Fitting a nanobody to a HicB-like antitoxin

A protein surface that mixes nonpolar side chains with carboxylates poses a chemical problem. Covering the nonpolar groups is favorable, but any charged or polar group buried along with them loses its water and needs a new partner. The target here, a bacterial protein containing a HicB-like antitoxin domain, presented such a surface across a set of strands and their neighboring helices and loops.

The target sequence was: MRYAIVIEKGESNYGAYVPDLPGCVAVGETLTEVRRLIEEAIEMHLEDMQENQQTIPVPVSTCEYVETRCTKSTSISFSG

The starting binder, a nanobody of 123 residues, was: EVQLVESGGRLVRTGGSLRLSCAASGFTSSLRLMGWFRQAPGKEREVVAAIRTDSDSSWHADFVKGRFTISRDNAKNTVYLQMNSLKPEDTAVYYCAANPSVLFTAGERHNYWGQGTQVTVSS

Modelled complex:
């Protein structure tokens, strides 16, 4: 089961959240750190829901890139 | 043990402003993240904003960006939520939360929680 995440680059940090899990957030100083932290937050969140016998939300969100015609860049596309 | 005490919630009109405060006491040196959740009746609790206690790194949910600002006073172990341009949709109980890690979950066992402060925005 996979949950979509959103990573936001700030001035000096990265924030990550999970559209289908509104209680999950991580704040990291590097992209690598925030990816690890949000993965940990998801696991802890789902574990807590199972322990409380709550229904696990089905992932319904997808994140995609959309090409734009704008020539002023306010975001940077990264290749893995 | 850590205690969190919120204050500042009240009734305001649409377009108004409020500042919420959360004072942390007890073993606060272990805390790495502080922030705010909110819960409207019949909805699940959601993260509003978060700030690291070891830096100025902060995050705000999209539904409050440009309107709410989280900040902290490191000397007093206090975090604030400045809420501007309030809308009826912002009506909720606001909870302060803190975590020894730099992440939040909505689970009661993984965060320290305050008792909550009611914010009501009238039209």
């Amino acid at each position: 089961m996979r949950y979509a995440i959103v990573i936001e680059k700030g001035e000096s940090n990265y924030g990550a959240y999970v559209p289908d899990l509104p209680g999950c957030v991580a704040v990291g100083e590097t992209l690598t750190e925030v990816r690890r932290l949000i993965e940990e937050a998801i696991e802890m969140h789902l574990e807590d829901m199972q322990e409380n016998q709550q229904t696990i939300p089905v992932p319904v969100s997808t994140c995609e890139y959309v090409e734009t015609r704008c020539t002023k860049s306010t975001s940077i596309s990264f290749s893995g | 043990e850590v205690q969190l005490v919120e204050s500042g919630g009240r009734l305001v009109r649409t377009g108004g402003s409020l500042r919420l405060s959360c004072a942390a006491s007890g073993f606060t040196s272990s805390l790495r993240l502080m922030g705010w959740f909110r819960q409207a009746p019949g909805k699940e609790r959601e993260v509003v904003a978060a700030i690291r206690t070891d830096s100025d790194s902060s995050w705000h949910a999209d539904f409050v960006k440009g309107r709410f600002t989280i900040s902290r006073d490191n000397a007093k172990n206090t975090v604030y939520l400045q809420m501007n341009s309030l809308k009826p949709e912002d009506t909720a109980v606001y909870y302060c939360a803190a975590n020894p890690s730099v992440l939040f979950t909505a689970g009661e066992r993984h965060n320290y929680w305050g008792q909550g402060t009611q914010v009501t925005v009238s039209s």

All structures and binding outcomes below were predicted by computation, and none was tested by experiment. Residues are numbered sequentially along each chain, not by an antibody scheme. Each round was compared with the parent, meaning the best design up to that point.

In the starting model, the binder's second complementarity-determining region (CDR2) lay across the target's strands. CDR3 paired with the backbone of target Val25 and Val27 and reached onto the helix bearing Leu37, Ala41 and Met44, while the binder's framework met the target loop at Pro22 and Gly23.

Round 1 changed Arg52 to Asn in the binder's CDR2, which on this prediction made binding weaker. The arginine had lain against target Val27 and Glu29, hydrogen-bonded to the Val27 backbone and formed a salt bridge with Glu33. Asparagine, shorter and neutral, found no lasting partner, which probably explained the loss. The parent was kept.

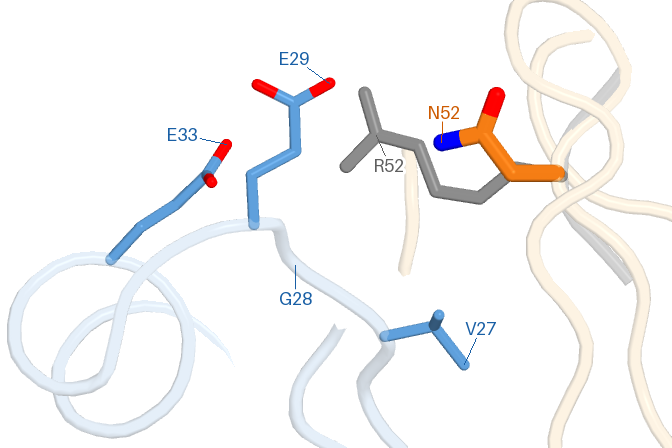
Arg52 to Asn, with the old side chain in gray, the new one in orange, and target Val27, Glu29 and Glu33 in blue. In every panel, a dashed line is a polar contact in that particular model; the text counts only contacts that most of the models share.

In round 2, the sequence containing Leu103 to Ile was predicted to bind about as tightly as the parent. This CDR3 leucine sat among target Ala26, Glu40, Ala41 and Met44. Isoleucine kept those neighbors and also reached Leu37. The largely nonpolar patch apparently accepted either isomer, and leucine stayed.

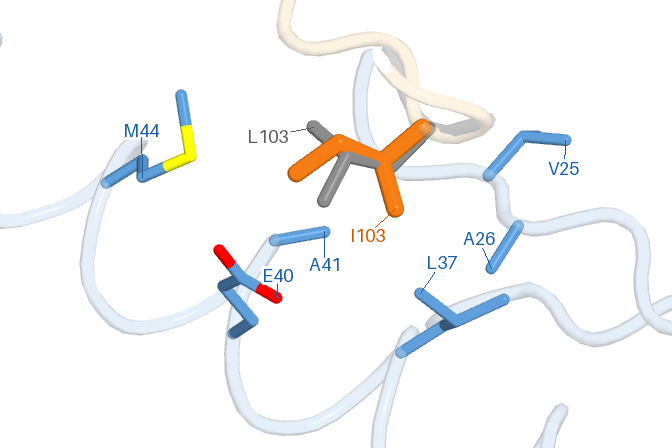
Leu103 to Ile, with target Ala26, Leu37, Glu40, Ala41 and Met44.

Carrying Trp59 to His and Gly107 to Tyr, the binder of round 3 was impaired in predicted binding. In the parent, Trp59 of CDR2 hydrogen-bonded to target Glu8 and covered Gly15, Tyr17 and Val25, whereas Gly107 of CDR3 only grazed target Asp48. The variant could not be placed reliably on the target, so its contacts offered no explanation. Loss of the broad indole ring was a plausible cause, but the changes could not be separated, and both were dropped.

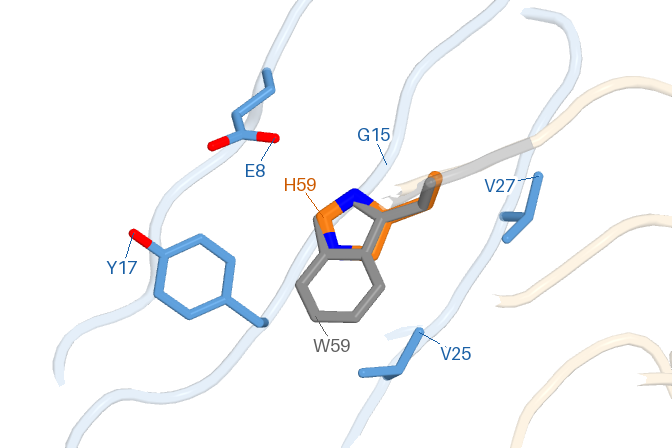
Trp59 to His, with target Glu8, Gly15, Tyr17 and Val25.

Round 4 changed Val102 to Tyr in CDR3, and modeling suggested a large gain in affinity. Both residues bonded backbone to backbone with target Val27 and rested on Leu37. Elsewhere, binder Arg109 came to lie against target Asp48. The larger ring may have covered Leu37 more fully, although such similar contacts did not explain the size of the gain. This design became the parent.

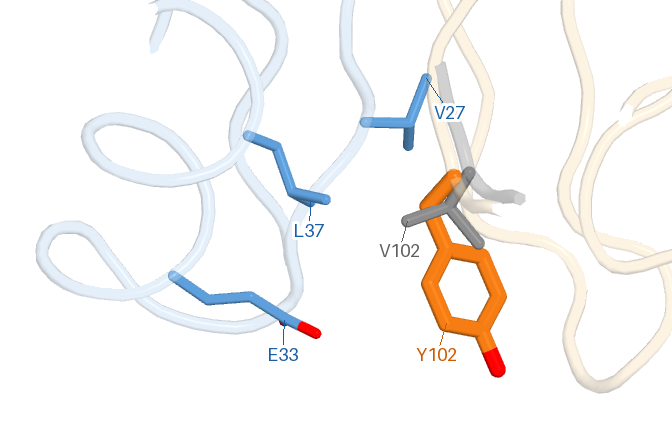
Val102 to Tyr, with target Val27, Glu33 and Leu37.

With Thr105 to Gly in round 5, the binder formed a weaker modeled interaction than its parent. The CDR3 threonine had fitted against Ala41, Met44 and His45 on the target helix, while glycine merely brushed target Gly23. Binder Ala106 picked up a contact with His45, seemingly too little to replace the missing side chain, and glycine may also have loosened the loop. Threonine was retained.

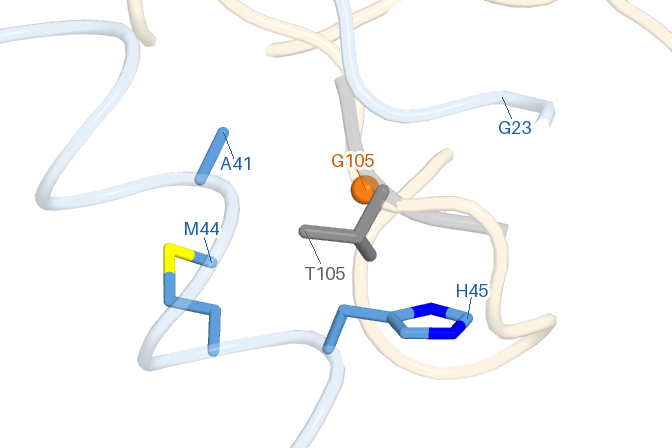
Thr105 to Gly, with target Gly23, Ala41, Met44 and His45.

When Leu103 was changed to Asp in round 6, the binder was expected to bind less strongly. Aspartate still touched target Ala26 and Ala41, but it gave up the packing against Glu40 and Met44 and put a negative charge near that of Glu40. Binder Arg109 also left target Asp48. The likely costs were repulsion and the removal of water from a carboxylate in nonpolar surroundings. The change was discarded.

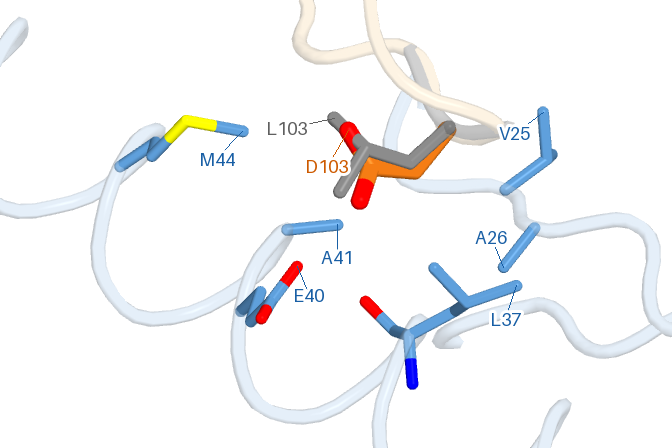
Leu103 to Asp, with target Ala26, Glu40, Ala41 and Met44.

Round 7 changed Arg52 to Trp, which made predicted binding far weaker. In this parent the arginine formed salt bridges with both target Glu29 and Glu33. Tryptophan leaned on target Asn13 and Val27 but supplied neither the bridges nor the hydrogen bond to the Val27 backbone, and binder Ser55 and Ser57 lost their hydrogen bonds to Glu29. New framework contacts with target Pro22 and Tyr17 apparently could not make up for this polar network, and the parent stood.

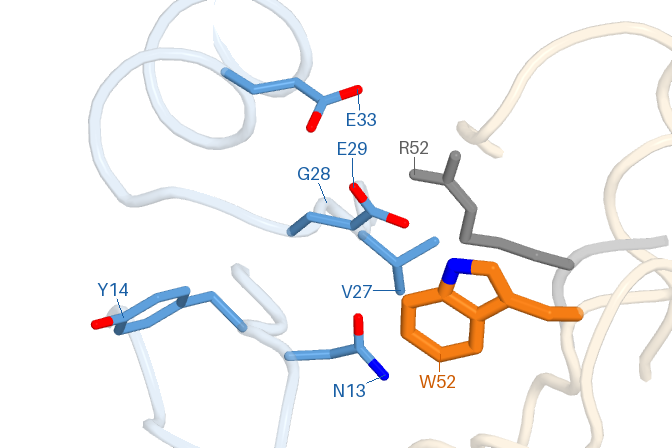
Arg52 to Trp, with target Asn13, Val27, Glu29 and Glu33.

In round 8, the sequence containing Arg52 to Tyr and Ser58 to Tyr bound far more loosely in the model. Tyr52 preserved the packing on target Val27 and Glu29 and even the hydrogen bond to the Val27 backbone. Position 58, previously at the margin of the interface, gained a hydrogen bond from its backbone to target Asn13. Missing were the salt bridges and the bond from binder Ser55 to Glu29. This pointed to the importance of the positive charge, though Tyr58 might have shared the blame. Neither change was kept.

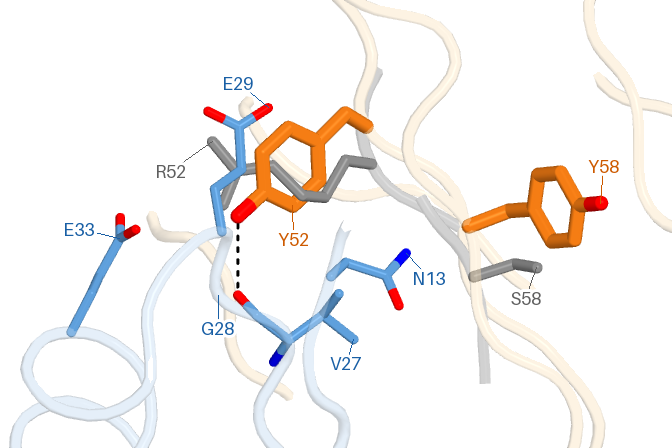
Arg52 to Tyr and Ser58 to Tyr, with target Asn13, Val27, Glu29 and Glu33.

Carrying Phe104 to Leu, the binder of round 9 was improved in predicted binding. Either residue paired with the backbone of target Val25 and packed against it, so the differences lay elsewhere. Binder Val47 and Ala106 gained backbone hydrogen bonds to target Pro22 and Gly23, respectively, and binder Glu46 met Pro22. Meanwhile Ser55 and Ser57 released target Glu29, and Arg109 left target Asp48. The smaller side chain may have let the binder settle closer to the target loop. This design became the parent.

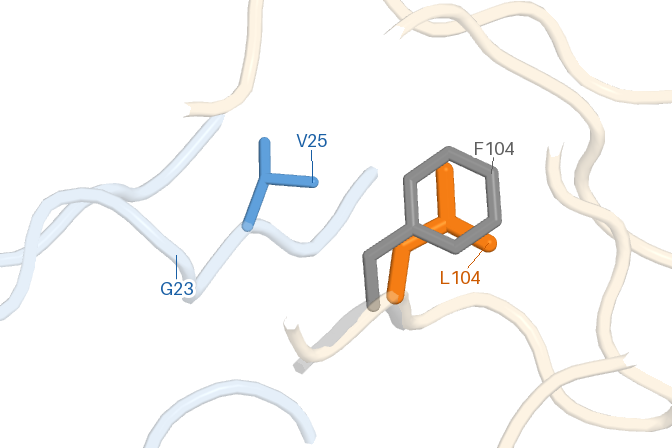
Phe104 to Leu, with target Gly23 and Val25.

Round 10 combined Arg52 to Ser with Ser57 to Tyr, and modeling suggested a large loss of affinity. Where Ser57 had touched only target Asn13, tyrosine also spread over Gly10, Tyr14, Gly15 and Val27 and hydrogen-bonded to the Gly15 backbone. Ser52, however, held none of the arginine's contacts, and binder Trp59 and Tyr102 slipped off target Gly15 and Leu37, respectively. The added surface seemed a poor exchange for these anchors, and the pair was rejected.

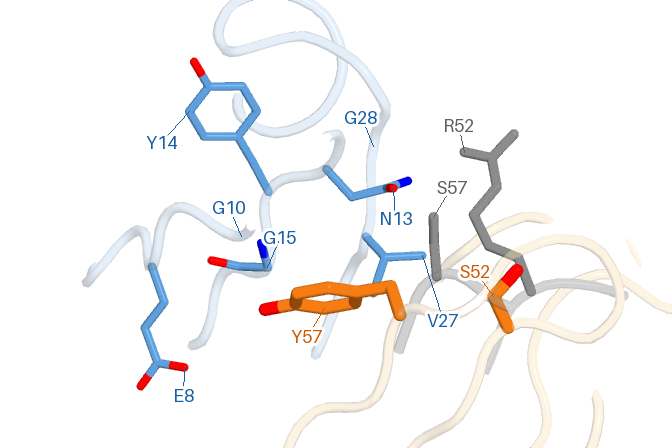
Ser57 to Tyr and Arg52 to Ser, with target Gly10, Asn13, Tyr14, Gly15 and Val27.

With Ala106 to Pro and His110 to Val in round 11, the computed interaction was stronger than the parent's. Proline, which has no amide hydrogen, gave up the backbone bond to target Gly23 but nestled against Gly23, Cys24 and His45. Valine lost the histidine's hydrogen bond to the target Met44 backbone, stayed against Met44 and reached Asp48. Binder Ser55 and Ser57 regained target Glu29, while framework contact shifted from target Pro22 to Gly23. Better packing and a stiffer CDR3 could have accounted for the gain, but neither change could be credited alone. Both passed into the new parent.

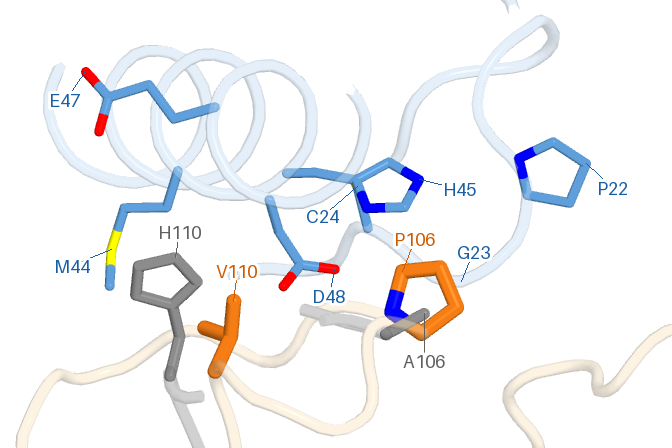
Ala106 to Pro and His110 to Val, with target Gly23, Cys24, Met44, His45 and Asp48.

When Ser58 was changed to Lys in round 12, the binder was expected to bind about as strongly as before. Both residues only skimmed target Asn13 and Val27. The added positive charge found no acidic partner, which probably explained its lack of effect, and serine stayed.

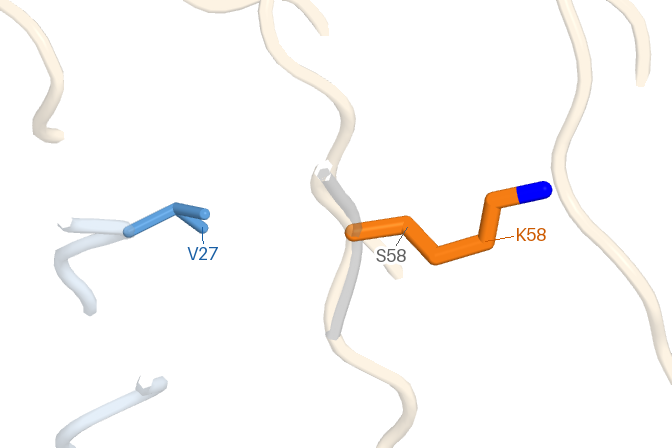
Ser58 to Lys, with target Val27.

Round 13 changed Ser101 to Asp in CDR3, which on this prediction made little difference to binding. Serine had scarcely reached target Glu40, and aspartate placed a like charge near it. Water at the rim of the interface may have screened the repulsion. The parent was kept.

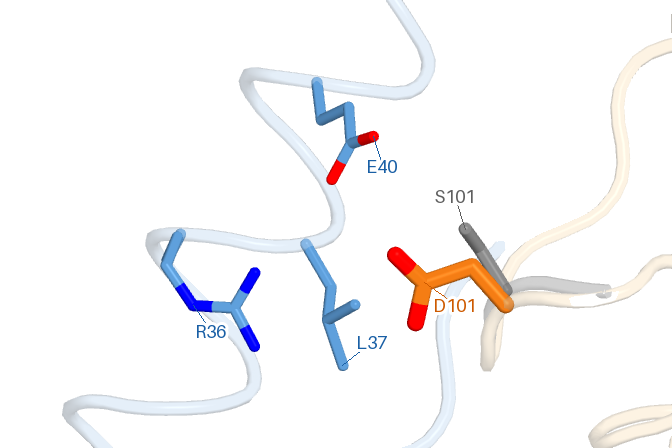
Ser101 to Asp, with target Arg36, Leu37 and Glu40.

In round 14, the sequence containing Ser101 to Arg bound with essentially unchanged predicted tightness. Arginine replaced the glancing contact with a salt bridge to target Glu40 and lay against Met44. Since neither charge mattered here, the position was probably exposed enough that an ion pair only just repaid the cost of ordering a long side chain. Serine again stayed.

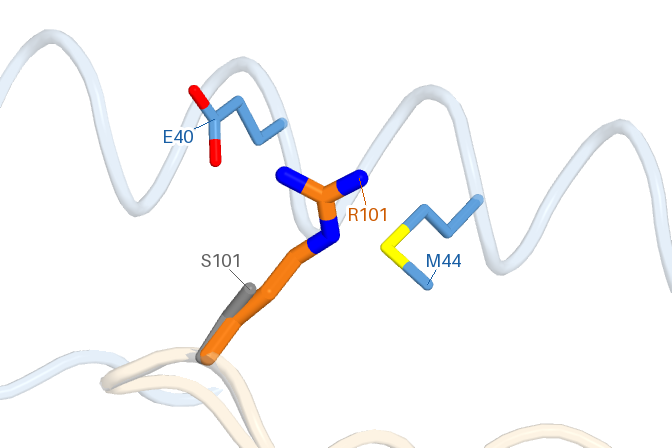
Ser101 to Arg, with target Glu40 and Met44.

Carrying Ser55 to Arg and Tyr102 to Arg, the binder of round 15 was severely impaired in modeled binding. Arg55 touched target Glu29 but lost the serine's hydrogen bond to it. Arg102 had no stable hold on the target, forfeiting both the backbone pairing with Val27 and the packing on Leu37, and binder Pro106 lost target Cys24. New CDR2 hydrogen bonds to target Asn13 did not rescue the design. Position 102 seemed the likelier cause, although it was not isolated, and both changes were dropped.

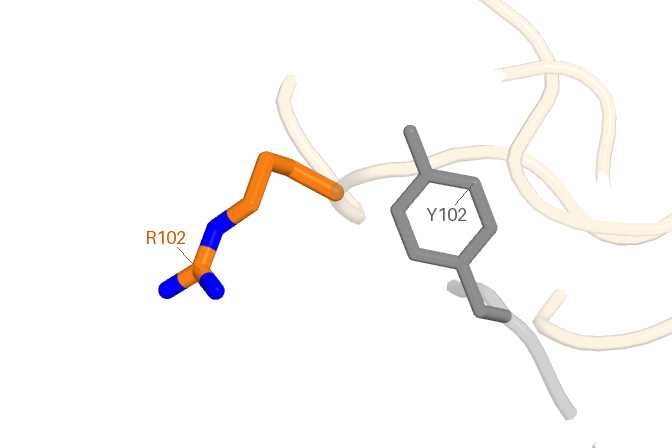
Tyr102 to Arg, with the old binder laid onto the new pose and no target residue near enough to be drawn.

Round 16 changed Leu103 to Arg, and modeling suggested that the binder lost affinity. Arginine kept the leucine's contacts with target Ala26, Glu40, Ala41 and Met44 and added a salt bridge to Glu40, while binder Arg109 gained one to target Asp48. The contacts alone therefore did not explain the loss. Taken with the aspartate and isoleucine results, it suggested that burying either charge here was costly. Leucine was retained.

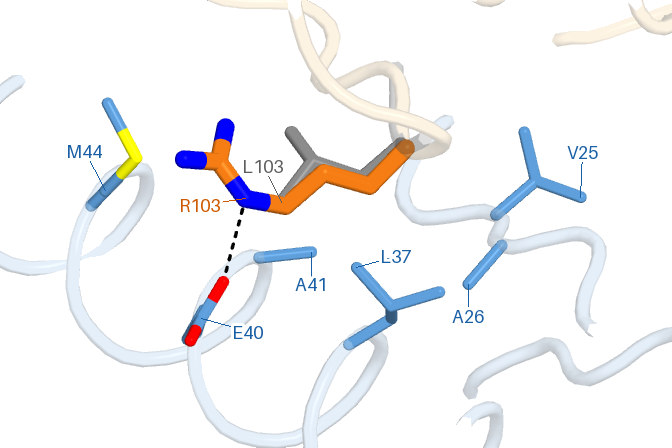
Leu103 to Arg, with target Ala26, Glu40, Ala41 and Met44.

With Trp59 to Val in round 17, the predicted interaction was far weaker than the parent's. Valine reached only target Val27, abandoning the hydrogen bond to Glu8 and the surface formed by Gly15, Tyr17 and Val25. A glycine in a strand leaves room for a flat ring above it, and the indole had apparently filled that space while offering its NH to the carboxylate. The change was rejected.

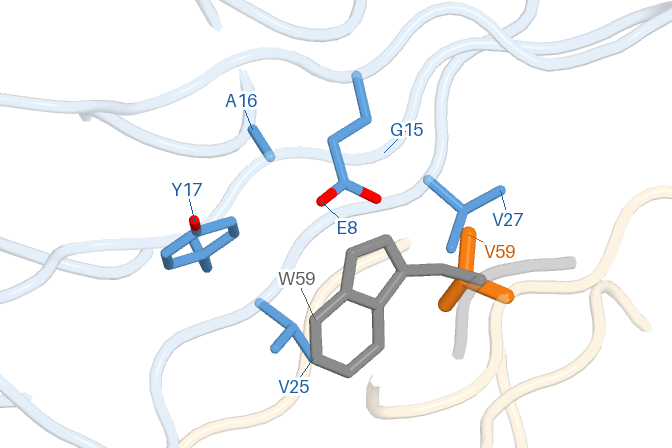
Trp59 to Val, with target Glu8, Gly15, Tyr17, Val25 and Val27.

The best design overall was thus the one from round 11, which was predicted to bind far better than the starting nanobody. It carried Val102 to Tyr, Phe104 to Leu, Ala106 to Pro and His110 to Val, all in CDR3.

Its sequence was: EVQLVESGGRLVRTGGSLRLSCAASGFTSSLRLMGWFRQAPGKEREVVAAIRTDSDSSWHADFVKGRFTISRDNAKNTVYLQMNSLKPEDTAVYYCAANPSYLLTPGERVNYWGQGTQVTVSS

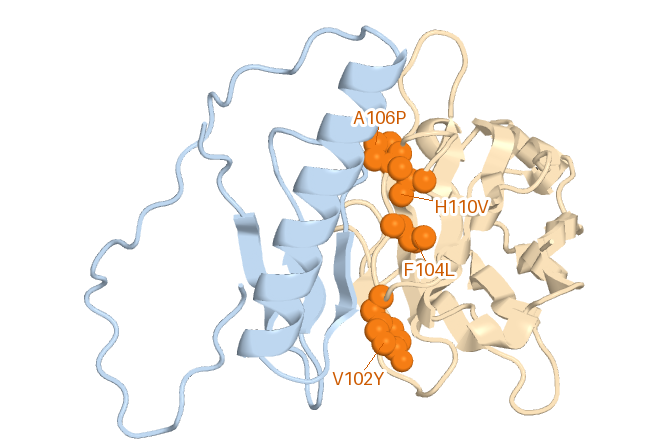
The whole final complex, with the target in pale blue, the binder in pale orange and the side chains that differ from the start as orange spheres.

Against this target, the predictions favored an uncharged stretch of CDR3 whose backbone paired with target Val25 and Val27 and whose side chains covered the adjoining helix and loop. That meant tyrosine at binder position 102 against target Leu37, leucine or isoleucine at 103, leucine in preference to phenylalanine at 104, and threonine in preference to glycine at 105. Pro106 and Val110 were favored as a pair. In CDR2, the predictions favored a long, positive arginine at 52 beside target Glu29 and Glu33, and tryptophan at 59 to cover the strands and hydrogen-bond to target Glu8.

The predictions disfavored neutral replacements for Arg52, smaller residues at 59, either charge at 103 and probably arginine at 102. Charges added at the peripheral positions 58 and 101 brought no clear benefit. Acidic as the target was, its best modeled partner kept the existing charged anchor and refined the uncharged surface nearby.